A tryptophan on a strand of the DUF2288 domain-containing protein from Gammaproteobacteria marked the site addressed by a 63-residue helical minibinder. All structures and outcomes described here were computed, not measured.

Target sequence: MSQQAPDPKDPQLLRQKLALETARIGWRELEAHHARGVVVQVADQLDLVEVAMQLISDNKPQFEAWLASGEIGPVADADAHTWHHESAAVWALVVAPWVLVQQRGENEAAGKPASARLQ

Starting binder: SPEEEVRRQFRANARELFEEFLRDMREAKSEEERKRVVEKYERRLDVAKVFFEFRLERARRQQ

Predicted complex (target, then binder):
Amino acid sequence: MSQQAPDPKDPQLLRQKLALETARIGWRELEAHHARGVVVQVADQLDLVEVAMQLISDNKPQFEAWLASGEIGPVADADAHTWHHESAAVWALVVAPWVLVQQRGENEAAGKPASARLQ
Amino acid sequence: SPEEEVRRQFRANARELFEEFLRDMREAKSEEERKRVVEKYERRLDVAKVFFEFRLERARRQQ
């Protein structure tokens, strides 16, 4: 029932846009971005879109907190190697210059994947 | 070296941010807009520095 209001900036509209832009992509498609150092892995308990919202807002304190807690971080080279070999796919969302990735997206919640405990 | 690679990647990222800043400054039409463009650039660079420092520390710990 709710219609799009003529509001020029609406956080709910941005959230919806980011959700639509989130795509499942093979890791091999992102390896160039990994080589540039702009891939950020997001732990499965976080909302990928919420992280994107905070990056768009340039929220440095929140970004620092997530790094300190291990809820976000770079993709370790060992994980990148494994994902390459396995032809793995990840959920990806671009907030230039960053590419956010998250492994969550399996049909089953079989348990926390090991990469969700970022060091 | 892994540390040199992280630094190189940061410089490239910072250069891209600076180029965007220059485009935004050319398009700004008021002093208030220019001030906001500078502040946005500074915040974006600060976020990049935080991530760079984290990656540098991880590169050192993995050696």

Initially, binder Phe51 lay against this tryptophan, target Trp98, and its nonpolar neighbours, while binder Gln9 hydrogen-bonded to the backbone of target Ala35. Each design was made from, and compared with, the best design so far, and its replacements were discarded unless stated otherwise.

## Design 1

Replacing binder Glu5 with Met, Gln9 with Asn, Arg43 with Ile and Arg44 with Met greatly reduced predicted binding. No reliable pose emerged, perhaps because Gln9 and Arg44 had supplied hydrogen bonds to the target backbone at Ala35 and Ala96.

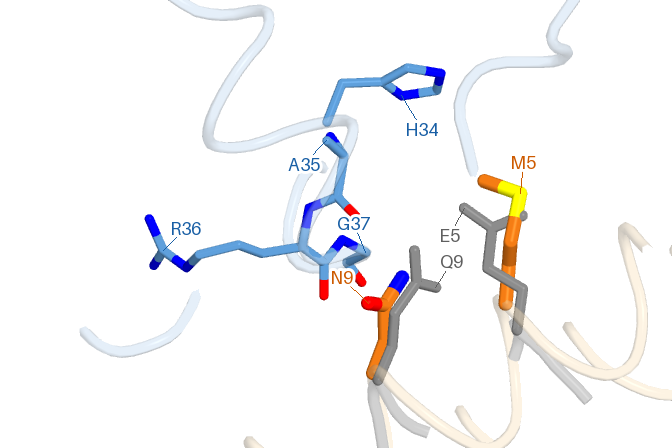
Gln9 to Asn and Glu5 to Met, overlaid on the earlier pose, with old side chains gray, new ones orange and target His34 through Gly37 blue. Each close-up shows one of several predicted models, with close polar atoms joined by dashes; the discussion ignores those that don't recur across predictions.

## Design 2

Leu17 to Phe, Ser30 to Gly, Arg55 to Trp and Arg58 to Gln improved predicted binding and were carried forward. Arg55, on the second helix, had touched only target Pro74. The broad indole added target Val40, Leu67 and Gly73 and hydrogen-bonded to the Gly37 backbone. It plausibly contributed, although Phe17 also gained a contact, with target Pro97.

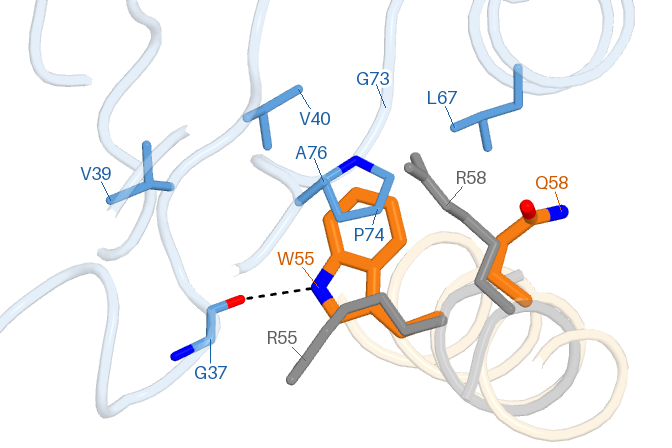
Arg55 to Trp and Arg58 to Gln beside target Gly37, Val40 and Pro74.

## Design 3

With Arg8 to Gln, Arg44 to Gln, Asp46 to His and Phe52 to Ile, predicted affinity fell sharply. The binder could not be placed confidently. Arg44 had rested on target Pro97, and Phe52 on target Gly37 and Trp98, where branched isoleucine may substitute poorly for a flat ring.

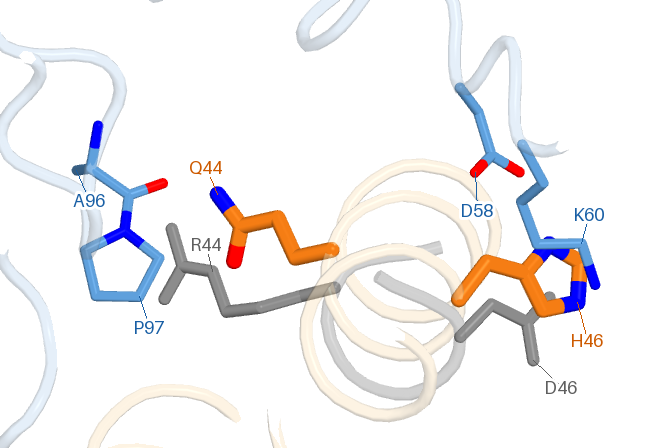
Arg44 to Gln and Asp46 to His, overlaid on the earlier pose near target Lys60 and Pro97.

## Design 4

Glu5 to Ile, Gln9 to Trp, Arg44 to Met and Phe52 to Gln were predicted to impair binding severely. The pose became uncertain, possibly because a bulky ring displaced the hydrogen-bonding Gln9 while a polar amide replaced the ring against target Trp98.

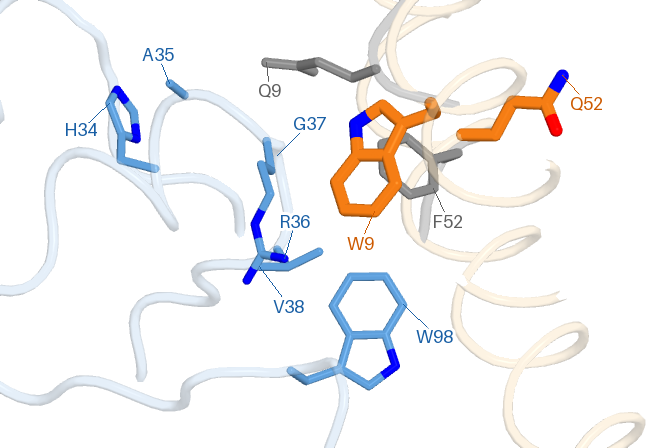
Gln9 to Trp and Phe52 to Gln, superimposed on the earlier pose near target Ala35 and Trp98.

## Design 5

Met25 to Leu increased predicted affinity and was kept. Neither side chain, on the first helix, steadily touched the target, so the effect was presumably indirect. Elsewhere, binder Arg43 gained a hydrogen bond to the backbone of target Ile56, while binder Phe17 left target Pro97.

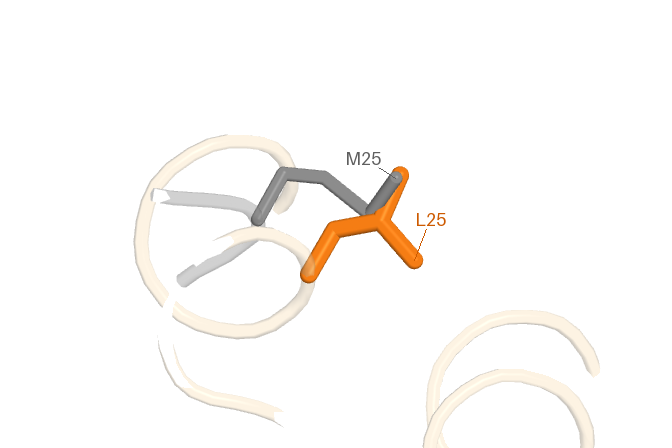
Met25 to Leu, with no target residue near enough to draw.

## Design 6

After Glu27 to Ala, Glu32 to Ala and Ala48 to Met, predicted binding was essentially unchanged. Neither glutamate had lasting target contacts. Methionine packed against target Trp98, which alanine had only grazed, but losing the bond from binder Arg43 to target Ile56 may have offset this.

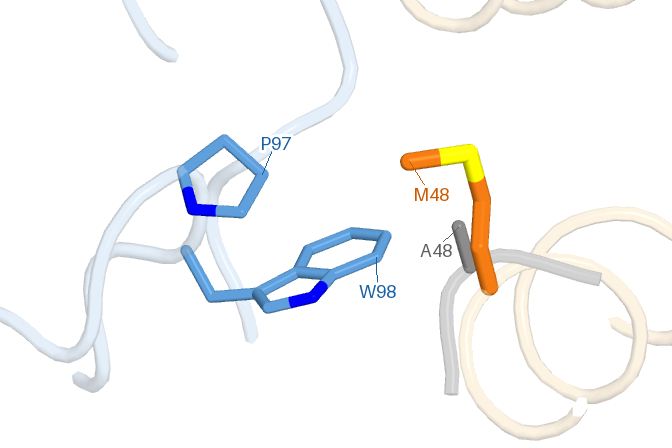
Ala48 to Met beside target Pro97 and Trp98.

## Design 7

Gln9 to Asp, Lys40 to Val and Arg43 to Ile strongly decreased predicted affinity, leaving no dependable pose. Gln9 and Arg43 had hydrogen-bonded to the target backbone at Ala35 and Ile56. Neither new side chain can donate such a bond, a possible explanation.

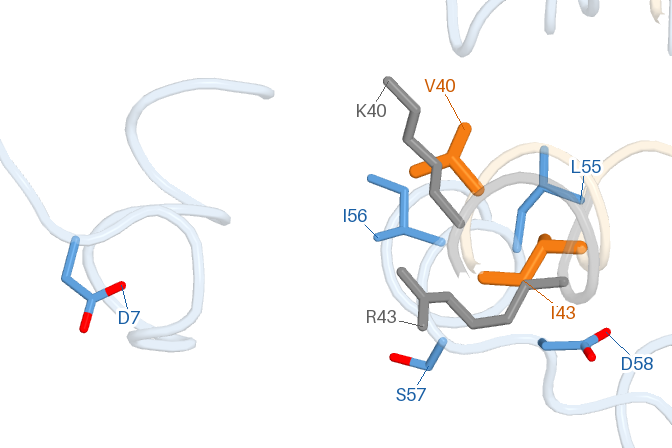
Arg43 to Ile and Lys40 to Val near target Ile56, Ser57 and Asp58.

## Design 8

Asn13 to Asp, Asp46 to His and Trp55 to Val greatly reduced predicted binding. No convincing complex was modelled. The original residues had provided, respectively, hydrogen bonds to target Arg36, a salt bridge to target Lys60 and packing across target Val40, Gly73 and Pro74, any of which might have mattered.

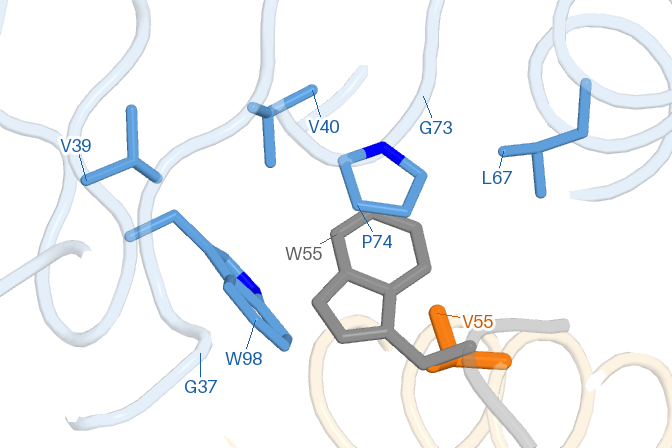
Trp55 to Val near target Gly37, Val40 and Pro74.

## Design 9

When Ala12 to Gly, Asp46 to Thr, Ala48 to Val and Phe51 to Leu were combined, predicted affinity dropped steeply. The pose was unresolved. Phe51 had sat among target Val40, Leu55, Phe63, Leu67, Ile72 and Trp98, a pocket leucine may underfill, and glycine may have loosened the first helix.

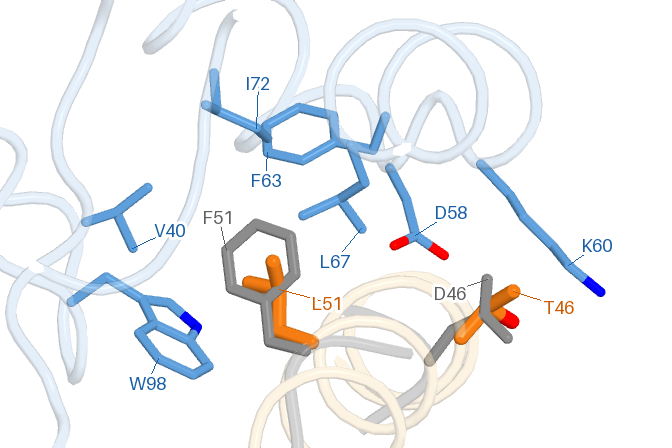
Phe51 to Leu and Asp46 to Thr near target Lys60, Phe63 and Trp98.

## Design 10

Glu42 to Lys was predicted to impair binding. This second-helix position had no stable target contact with either charge, so its own contacts offered no explanation. Elsewhere, binder Asn13 and Arg43 each lost a hydrogen bond.

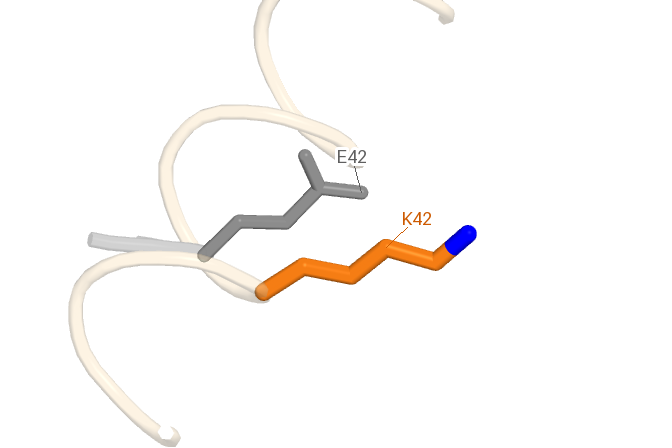
Glu42 to Lys, with no target residue close enough to show.

## Design 11

Glu16 to Val, Phe51 to Tyr and Phe54 to Trp lowered predicted affinity substantially. The binder shifted, and the salt bridge from Glu16 to target Arg36 disappeared. Tyr51 lacked its predecessor's contacts with target Leu55, Phe63 and Ile72, suggesting that a hydroxyl suited this nonpolar pocket poorly. A new hydrogen bond from Trp54 to the backbone of target Leu67 evidently did not compensate.

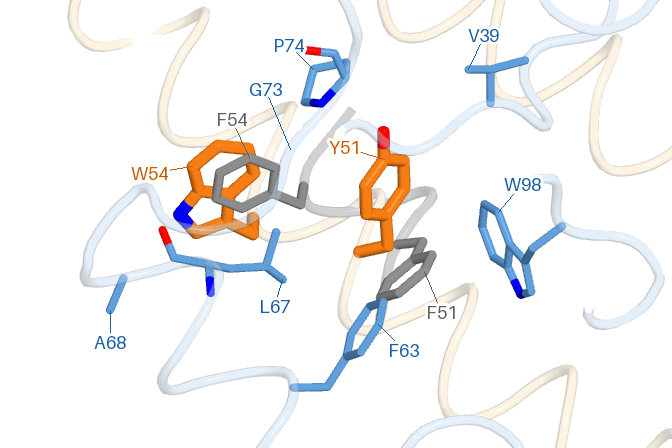
Phe51 to Tyr and Phe54 to Trp beside target Phe63, Leu67 and Trp98.

## Design 12

Phe54 to Val, made alone, greatly reduced predicted binding. The ring had spanned target Leu67 and Pro74, whereas valine reached only Leu67. It was probably too short to cover this nonpolar surface between helix and loop.

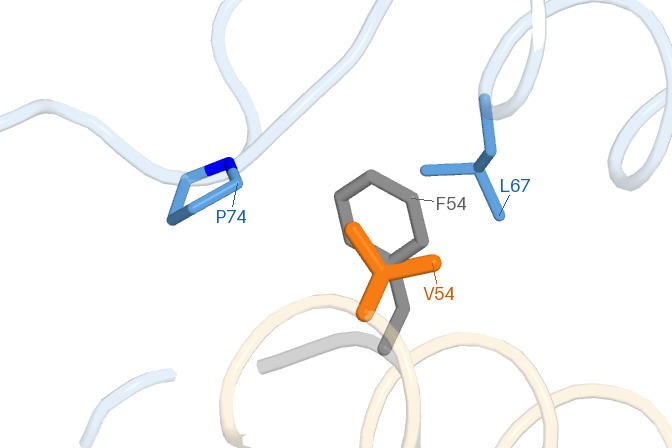
Phe54 to Val beside target Leu67 and Pro74.

## Design 13

Lys40 to Arg, Asp46 to Glu, Phe52 to Tyr and Phe54 to Tyr were predicted to impair binding severely. Glu46 preserved the salt bridge to target Lys60, Tyr54 still covered target Leu67 and Pro74, and the other two made no steady contact. Local contacts thus left the result unexplained, though partly burying a hydroxyl may have been costly.

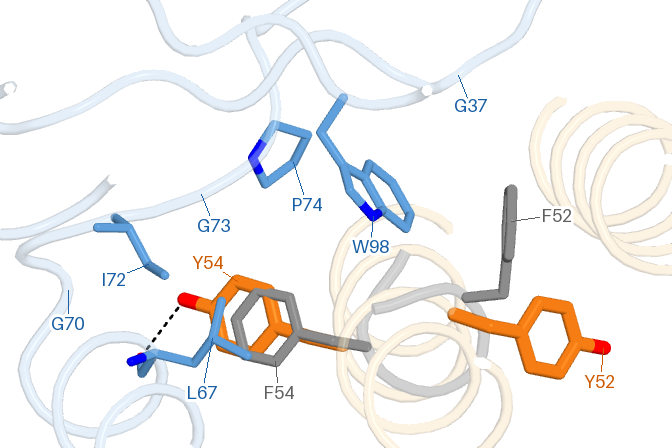
Phe54 to Tyr and Phe52 to Tyr near target Leu67, Pro74 and Trp98.

## Design 14

With Arg44 to Lys, Ala48 to Met and Val50 to Leu, predicted affinity increased, and all were retained. Val50 had touched target Lys60 and Phe63, whereas the longer leucine lay along the target helix against Phe63, Glu64 and Leu67. Met48 again met target Trp98, and Lys44 only brushed target Asp58. Fuller nonpolar packing may have helped, although Met48 had brought no net gain with its partners in design 6.

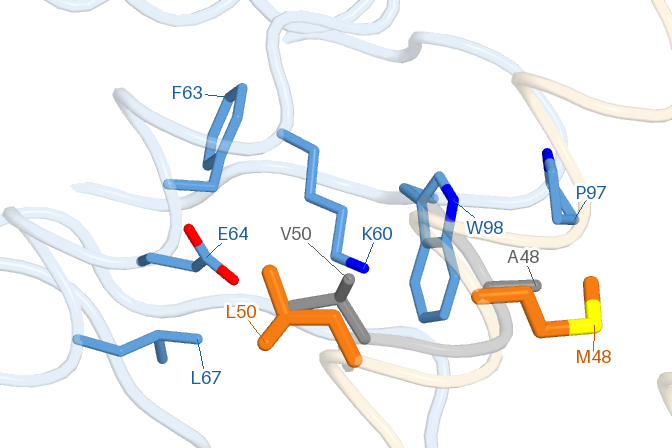
Val50 to Leu and Ala48 to Met beside target Phe63, Leu67 and Trp98.

## Design 15

Gln9 to Asp, Lys40 to Arg, Phe54 to His and Gln58 to Tyr reduced predicted binding. Asp9 lacked the hydrogen bond to target Ala35, and the smaller, more polar His54 missed target Pro74. These losses perhaps outweighed the new contact of Tyr58 with target Ala76.

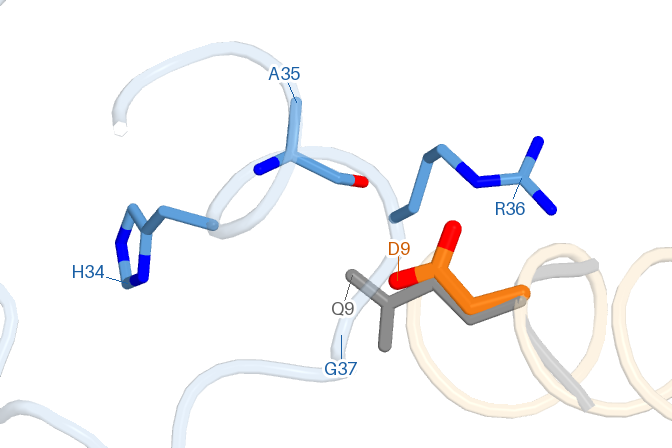
Gln9 to Asp beside target Ala35, Arg36 and Gly37.

## Design 16

Following Phe51 to Tyr, Phe54 to Tyr, Trp55 to Glu and Gln58 to Glu, predicted affinity decreased sharply. No trustworthy pose remained. The old side chains had covered largely nonpolar target residues, including Val40, Leu67 and Pro74, which probably offered hydroxyls and carboxylates little in exchange for water.

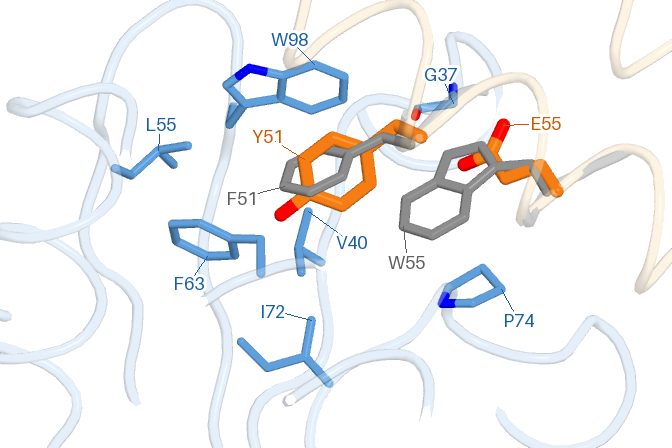
Phe51 to Tyr and Trp55 to Glu, overlaid on the earlier pose near target Val40, Pro74 and Trp98.

## Design 17

Glu16 to Gly, Arg43 to Met and Phe52 to Tyr strongly reduced predicted binding. Glycine forfeited the salt bridge to target Arg36, Met43 touched target Asp58 without a complementary charge, and Tyr52 no longer held against target Gly37 and Trp98. Each could have contributed.

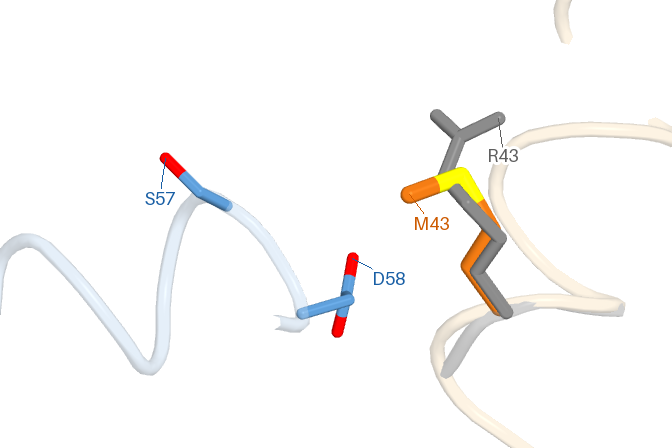
Arg43 to Met beside target Ser57 and Asp58.

## Design 18

Glu5 to Arg, Gln9 to Thr, Lys44 to Leu and Leu50 to Gln were predicted to impair binding greatly. The binder's placement became unreliable. Threonine may have been too short to bond with target Ala35, and glutamine too polar for target Phe63 and Leu67.

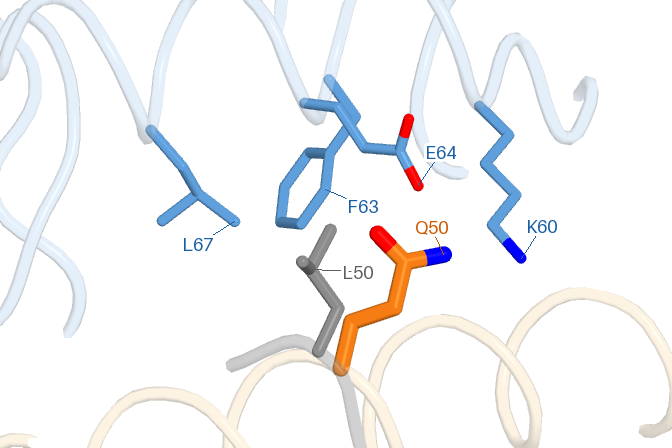
Leu50 to Gln, superimposed on the earlier pose near target Phe63, Glu64 and Leu67.

## The resulting interface

Design 14 was the best overall, with a confidently modelled interface and far better predicted binding than the start. It carried Phe17, Leu25, Gly30, Lys44, Met48, Leu50, Trp55 and Gln58.

Final binder: SPEEEVRRQFRANAREFFEEFLRDLREAKGEEERKRVVEKYERKLDVMKLFFEFWLEQARRQQ

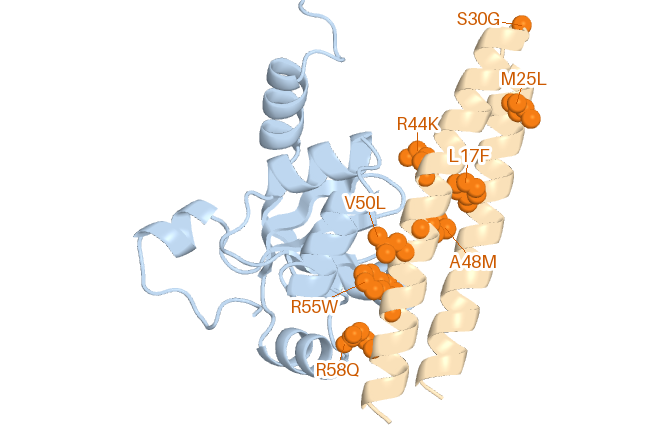
The final complex, with the target pale blue, the binder pale orange and side chains differing from the start as orange spheres.

The predictions favored large nonpolar side chains on the binder's second helix: Phe51 in the pocket around target Phe63 and Trp98, Phe54 across target Leu67 and Pro74, and Trp55 over target Val40 with a hydrogen bond to the Gly37 backbone. Binder Met48 and Phe52 flanked target Trp98, and binder Leu50 covered the target helix. Polar partners completed the interface, with the amides of binder Gln9 and Asn13 bonding to the target backbone, acidic Glu16 facing target Arg36 and basic Arg43 beside target Asp58.

The predictions disfavored valine at binder position 54 and, less strongly, lysine at 42, both tested alone. Evidence from combined replacements, and therefore less certain, also weighed against tyrosine at 51, 52 or 54, against smaller or charged substitutes for the interface aromatics, and against removing Gln9 or the charges at 16 and 43.